The target is a YecA family protein from Cellvibrionales, or possibly one domain of it.

Target sequence: MRVNFSELQSFVYELGAQVSPSAFHGFVSGRVTCDPLSIDRLQEVSKKWLALSQDWTSEHEDQFTRFILSVLKNIEDPDFIFIPILPEEGIPLSERLNALGEWCGNYVSGFAEGLRKDFRLTDDASEALEDLSSIAKISLEFDENGERDYVELIEYIRVAVQLIYADLNSTTKRLH

Starting minibinder sequence: HLSLRERFRIERFQIRDIIFKLLSAESSSSSSSSEDEEEREEWVQEIIEHLEDLLENGDLGEEQRELIEALIEVLEQ

Predicted complex (target, then binder):
């Protein structure tokens, strides 16, 4: 499954879940950032987070696995290709701000679910998570700079997610 | 060419005033299906309980404790 709004919307709809693509992408992105090595557990956790009463088909499980791997690949990419999945530019700004807040709140939730008792964060990563927590609480009201502010928040989130991932994994040896 | 950390710090500097402004504005709220939201609220409470367990039983420094407390605060809203 490709990582885009309409494909996530279709996937969530087929599962019968009542969550937005932005909330779902946020949750998975946070969980994968925090603990990229436990992908099997992420499927189990996501079924609970989606609050679904029906079993996934093997096709849904395969689609979800590809989705997780695509998210991880984007976060790992050194060219800053990771971006939150959010409603299109033609959607009213208040709805886009709501989706942005939902994305950030669910990122924090997914990240928190992955935390272990001995976790360590750099100062920059801690500050990034605090900022994402703050963005999750923003008002849906805006002034004449609202569109510019929205874009600047997205640009920050792109860099913050990659910074958090890189710092969490800087103590893990990688041969390159 | 800017490193990831340099870009992060520049972007962070630029958005701090935006976050403050948007947090200070009057918020609006809405609700939808109560049944599905109740199930997600129960899941959020499970995450909060996990974080509280980390605070009680984890080997945490002051900054880690503050971060976990901030995460709980966000989730409780």
């Amino acid at each position: 499954m490709r990582v885009n709004f309409s494909e996530l919307q279709s996937f969530v709809y087929e599962l019968g879940a009542q969550v937005s693509p932005s909330a779902f992408h946020g949750f998975v992105s946070g969980r994968v950032t925090c603990d990229p090595l436990s992908i099997d557990r992420l499927q189990e956790v996501s079924k609970k987070w989606l609050a679904l009463s029906q079993d996934w088909t093997s096709e849904h499980e395969d689609q979800f696995t590809r989705f997780i791997l695509s998210v991880l690949k984007n976060i790992e990419d050194p060219d800053f290709i990771f971006i939150p999945i959010l409603p299109e530019e033609g959607i009213p700004l208040s709805e886009r701000l709501n989706a942005l807040g939902e994305w950030c709140g669910n990122y924090v939730s997914g990240f928190a679910e992955g935390l272990r008792k001995d976790f360590r964060l750099t100062d920059d990563a801690s500050e990034a998570l605090e900022d994402l927590s703050s963005i999750a609480k923003i008002s849906l009201e805006f002034d004449e700079n609202g569109e510019r502010d929205y874009v600047e928040l997205i640009e920050y989130i792109r860099v913050a997610v990659q910074l958090i991932y890189a710092d969490l994994n800087s103590t893990t040896k990688r041969l390159h | 060419h800017l490193s990831l950390r340099e870009r992060f710090r520049i972007e962070r500097f630029q958005i701090r005033d935006i976050i403050f402004k948007l947090l200070s504005a009057e918020s609006s709220s809405s609700s939808s299906s109560s049944e599905d939201e109740e199930e997600r609220e129960e899941w959020v409470q499970e995450i909060i309980e996990h974080l509280e367990d980390l605070l009680e039983n984890g080997d945490l420094g002051e900054e880690q404790r503050e971060l976990i407390e901030a995460l709980i605060e966000v989730l409780e809203q």

All structures and binding outcomes here were predicted by computation, and none was measured.

The first step, S30I in a loop of the binder, was predicted to be neutral. Neither serine nor isoleucine held a steady contact with the target, so the added hydrophobic group had nothing to pack against. The starting design remained the running best.

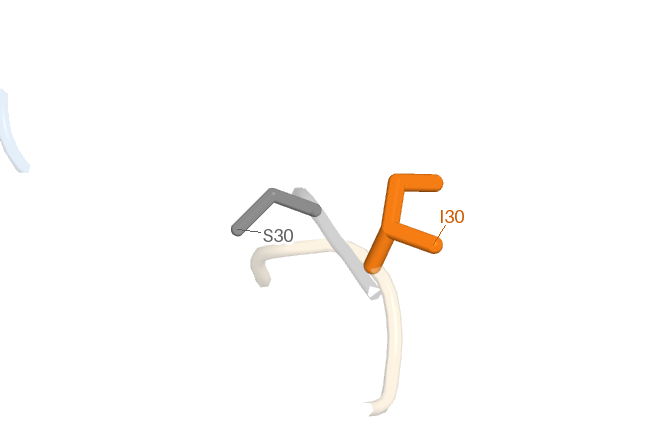
S30I, with no target residue near enough to draw; close-ups show the old side chain in gray, the new in orange and target residues in blue. In every panel, a dashed line is a polar contact in that particular model; only those that persist from model to model count as bonds in the text.

D36N/D59Y/I68M also made no appreciable difference to the prediction and was not kept. Binder positions 36 and 59 were at most marginal contacts before and after. In helix 3, I68 had packed against target F119, whereas methionine only grazed target A112. None of the new side chains found a substantial partner.

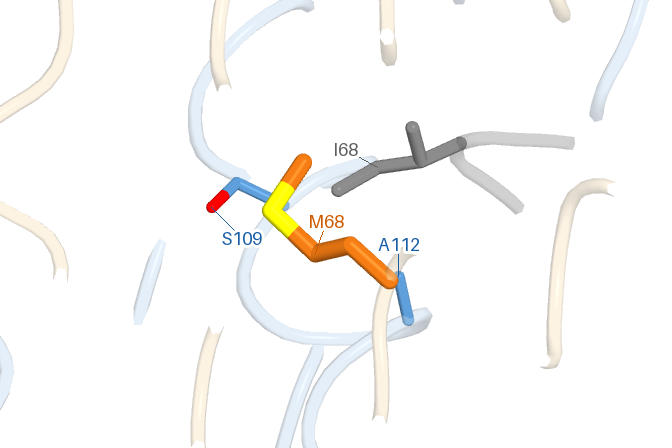
I68M near target S109 and A112, with the old binder laid onto the new pose.

E26G/E39D/L67F gave a predicted gain and became the running best. In binder helix 3, L67 had rested on target L121 and L129. Phenylalanine kept these and also reached F111, F119 and S126, suggesting that this largely hydrophobic patch had room for an aromatic ring. Glycine at binder position 26 lost a backbone hydrogen bond to target S139, and position 39 stayed peripheral. L67F is the likeliest contributor, but it was never tested alone.

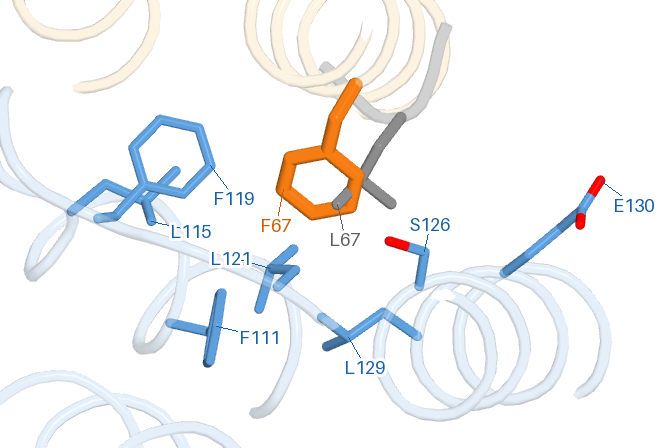
L67F among target F111, L115, F119, L121, S126, L129 and E130.

Applied to this new background, S30I left predicted binding essentially unchanged. The loop residue again had no lasting contact, and serine stayed.

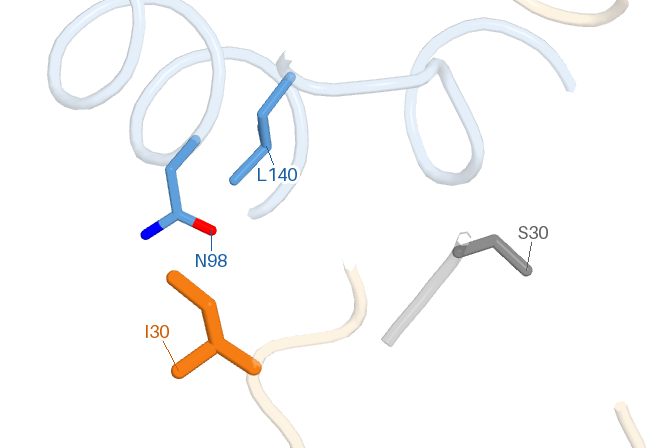
S30I with target N98 and L140, the old binder laid onto the new pose.

The next step was L54V in binder helix 2, which produced a large predicted gain. Leucine had lain against target L115, R116 and K117. The shorter valine packed on A112, and the binder shifted its pose. Further along the same helix, R40 gained a hydrogen bond to the backbone of target I138, while W43 left target F27 and settled against G101 and E102.

Glycine and alanine let a neighboring helix approach closely, so a plausible reading is that trimming position 54 allowed helix 2 to seat better on this surface. The mutated residue itself ended up with a smaller footprint, and the benefit probably came from the rearrangement. L54V was carried forward.

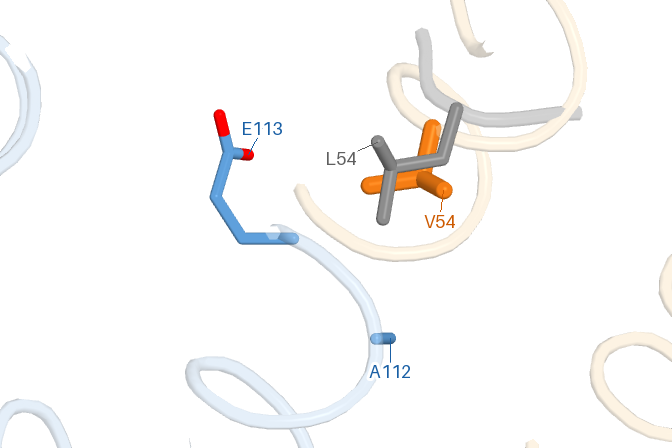
L54V beside target A112 and E113, with the old binder laid onto the new pose.

R12L/R40Y/V44I was predicted to be strongly deleterious and was dropped. In binder helix 1, R12 had formed salt bridges with target E127 and D131, whereas leucine kept only the packing on Y156. Binder R40 had hydrogen-bonded to target N98 and to the backbone of A136 and I138, and had packed on L140, but tyrosine merely brushed N106. Position 44 was marginal with either side chain. The pose shifted, and binder W43 lost target G101 and E102. Arginine offers reach, charge and several hydrogen-bond donors, so either arginine replacement could have been costly, though this step cannot apportion the loss.

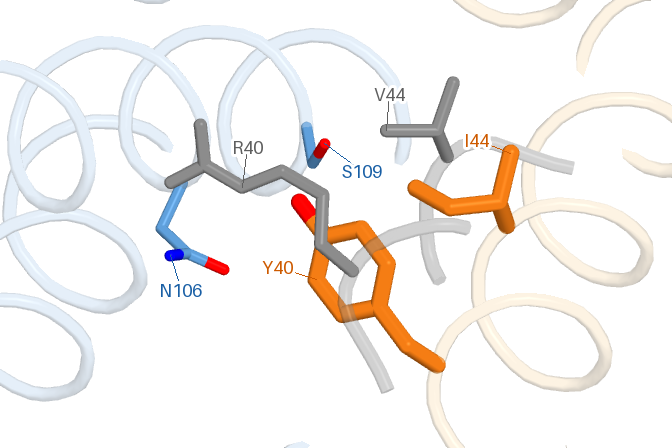
R40Y and V44I near target N106 and S109, with the old binder laid onto the new pose.

S30I, now made on the design carrying V54, had no clear predicted effect. Position 30 still made no stable contact with the target, and the running best stood.

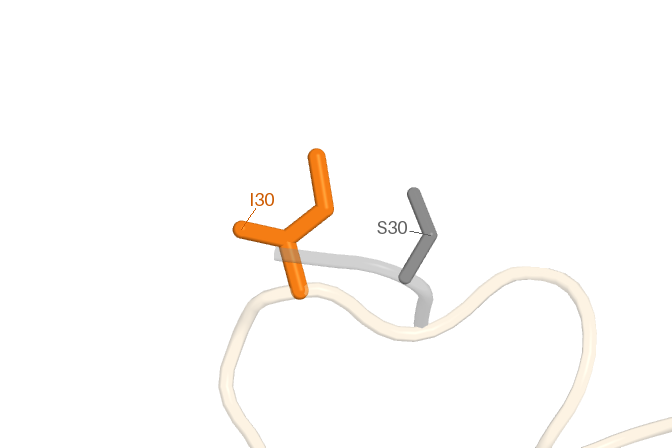
S30I, with no target residue close enough to be shown.

L22F/A25Y/R40M came out about level with the running best by the score and was not adopted. In binder helix 1, F22 kept leucine's packing on target I138 and its backbone hydrogen bond with S139, and extended to L97, F142, D149 and L153. Where binder A25 had scarcely reached the target, tyrosine packed along S139, E141 and F142 and hydrogen-bonded to D143. Methionine at binder position 40, however, lost the arginine's hydrogen bonds. The aromatic gains may have offset that loss, but neither aromatic was tried separately.

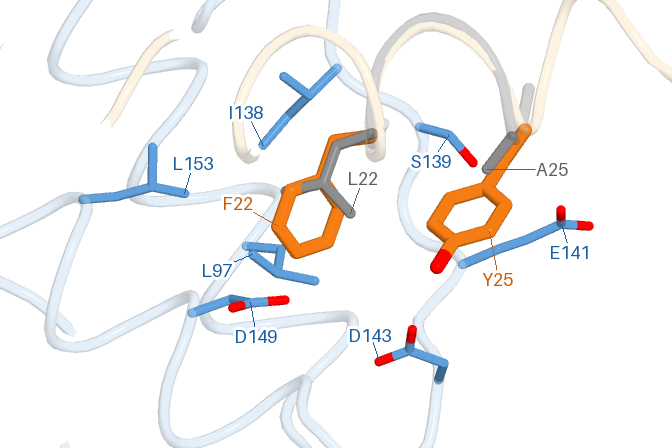
L22F and A25Y with target L97, I138, S139, E141, D143, D149 and L153.

The predicted effect of R9Y/I15A/D36P was negligible, so it too was set aside. Binder position 9 exchanged a salt bridge with target D124 for a hydrogen bond and packing with the same residue. Shortening binder I15 to alanine gave up target E152 and L153 but retained Y156, and binder I19 picked up L153, perhaps compensating. Proline at binder position 36 packed on target N98 in place of L140.

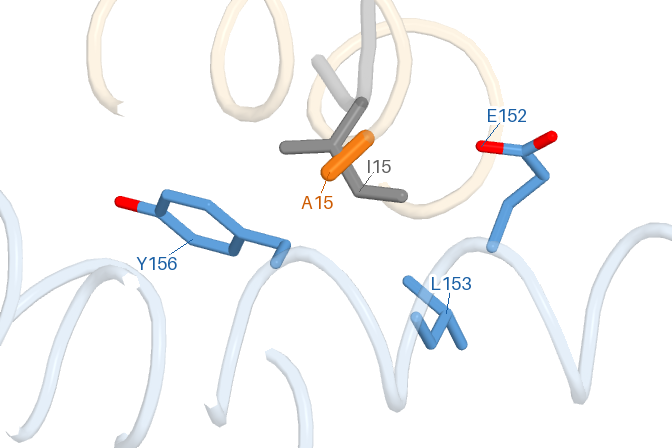
I15A facing target E152, L153 and Y156.

L75A, near the end of binder helix 3, was expected to hurt binding. Leucine had packed on target S133 while its backbone hydrogen-bonded to K137. Alanine preserved the backbone bond but lost the packing, and a new backbone hydrogen bond from binder L71 to target S133 did not make up the difference. Side-chain bulk appears useful here even against a small polar partner, so leucine was retained.

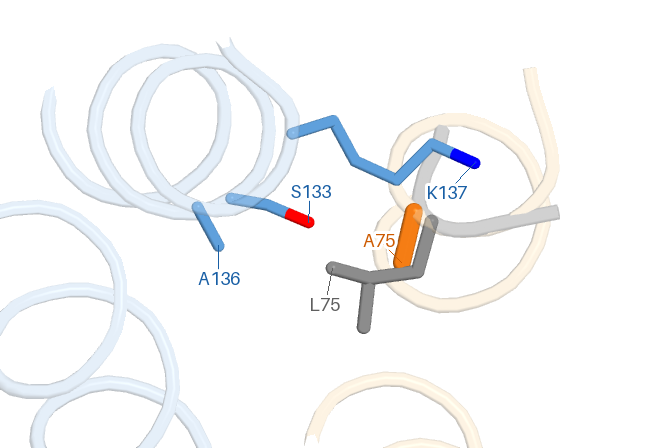
L75A next to target S133, A136 and K137.

I47V in binder helix 2 was predicted to be neutral. Isoleucine had covered target G105 and N106, and valine, one carbon smaller, still covered G105. Nearby, binder W43 gained a hydrogen bond to target N98. The site seemed to accept either branched hydrophobic residue, and I47 stayed in the running best.

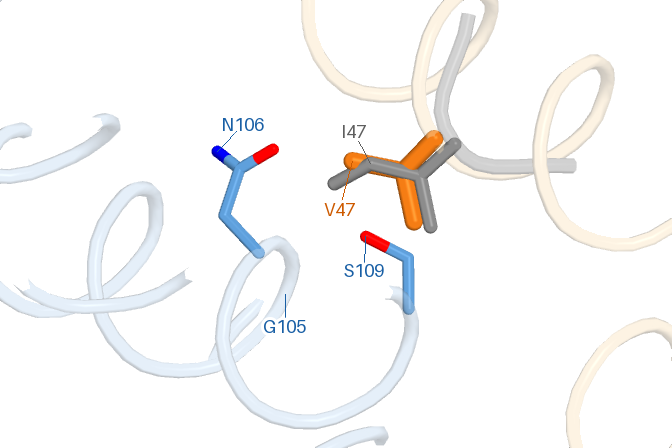
I47V against target G105, N106 and S109.

D59E, in the binder loop between helices 2 and 3, brought neither a predicted gain nor a loss and was not kept. Aspartate had engaged target K117 through packing, a salt bridge and a backbone-to-backbone hydrogen bond. Glutamate kept only the backbone bond, while binder L60 gained packing on target R116. The salt bridge may have been worth little, as is common for charge pairs exposed to water.

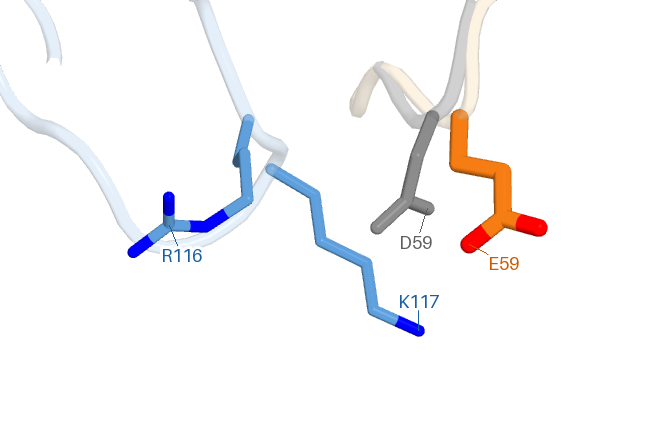
D59E beside target R116 and K117.

For S29R/S32Y/Q64W the predicted effect was strongly negative. Binder S29 had hydrogen-bonded to target E141, and arginine made no steady contact despite its complementary charge. Binder position 32 remained unengaged. In helix 3, W64 kept glutamine's packing on target L115 and a hydrogen bond to the F119 backbone, but traded K117 for R120 and L121. The pose shifted, costing binder R40 its bond to target I138 and binder W43 its place on target G101 and E102. The bulky tryptophan may have displaced the binder, though the loop mutations cannot be excluded. All three were discarded.

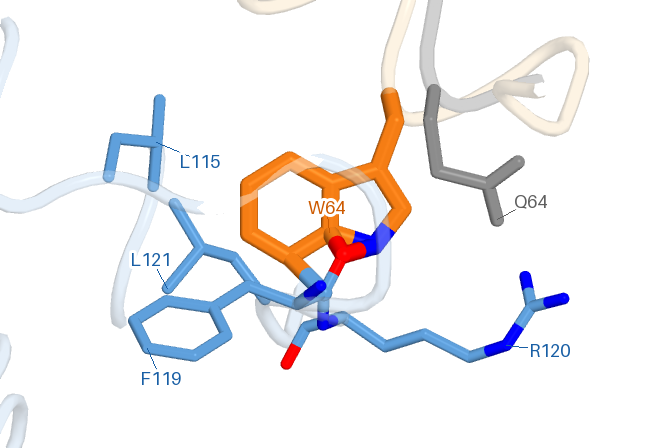
Q64W with target L115, F119, R120 and L121, the old binder laid onto the new pose.

F8L/L23I/E76P led to a predicted loss and was likewise dropped. In binder helix 1, leucine at position 8 still met target Y156, V159, A160 and L163, but no longer reached D124 and A128 as the ring had. Binder I23 lost target S134, and binder R12 exchanged its salt bridge to target D131 for one to D124. Binder P76 packed on target A136 and K137, yet neighboring L75 lost its backbone bond to K137, possibly because proline distorted the helix end. Any of these changes could have contributed.

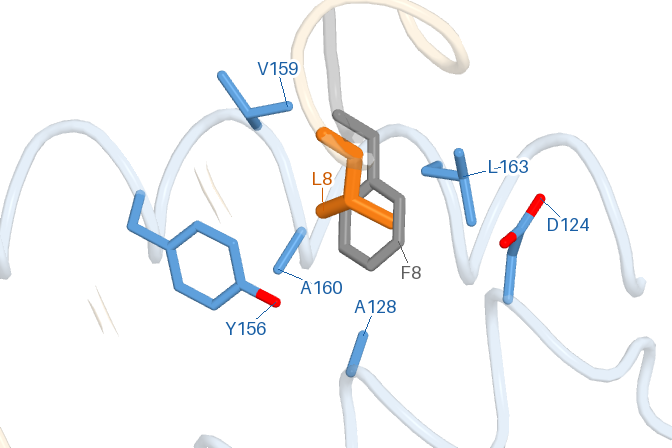
F8L among target D124, A128, Y156, V159, A160 and L163.

R40H on its own was inferior to the running best by the score. Histidine held no steady contact, forfeiting arginine's hydrogen bonds to target N98, A136 and I138 and its packing on L140. It is probably too short to span that site. Tyrosine and methionine had also failed to reproduce these bonds, and this single mutation supports the idea that the aromatics accompanying R40M had masked a cost. R40 was kept.

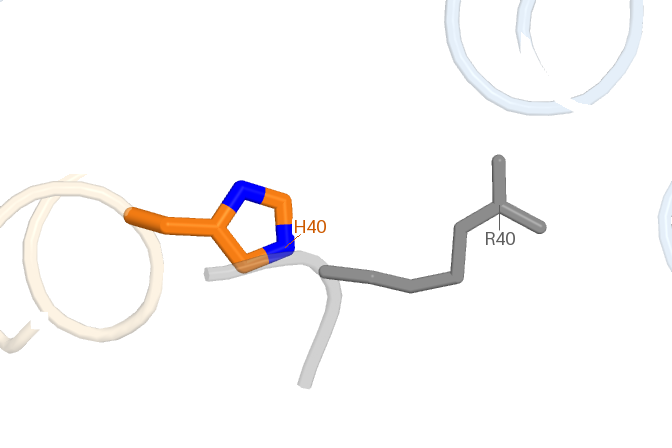
R40H, with the old binder laid onto the new pose and no target residue near enough to draw.

The best design overall carried E26G/E39D/L54V/L67F. It was far superior to the start by the score, and its interface was predicted with confidence.

Final sequence: HLSLRERFRIERFQIRDIIFKLLSAGSSSSSSSSEDEEDREEWVQEIIEHLEDVLENGDLGEEQREFIEALIEVLEQ

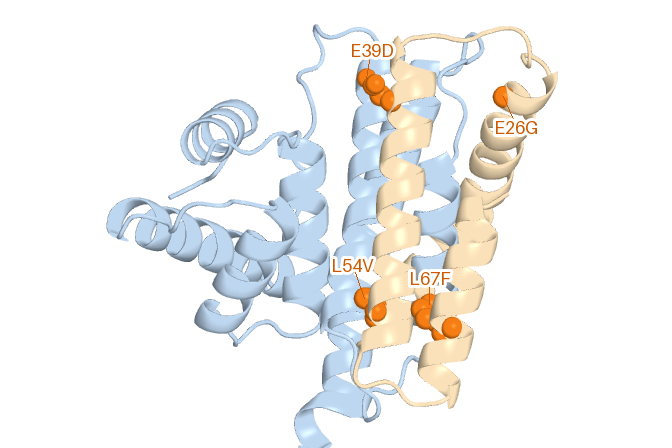
The final complex, with the target in pale blue, the binder in pale orange and side chains that differ from the start as orange spheres.

Against this target, the predictions favor a binder that engages with all three helices. The clearest preferences lie in helix 2: valine over leucine at binder position 54, facing target A112, and arginine at position 40, donating hydrogen bonds around target N98, A136 and I138. Between them, binder W43 and a branched hydrophobic residue at position 47 lie against target G101 and G105. In helix 3, leucine is favored over alanine at position 75, against target S133, and probably an aromatic ring at position 67, against target L121 and L129.

In helix 1, the evidence comes only from combined mutations. It points to keeping binder F8 on the hydrophobic patch around target Y156 and L163, and binder R12 beside acidic target E127 and D131. Aromatics at binder positions 22 and 25 remain an unconfirmed option.

The predictions argue against giving up R40 or trimming L75 to alanine and, less certainly, against tryptophan at position 64 or proline at position 76. They give no reason to add a hydrophobic side chain at loop position 30, which never settled on the target.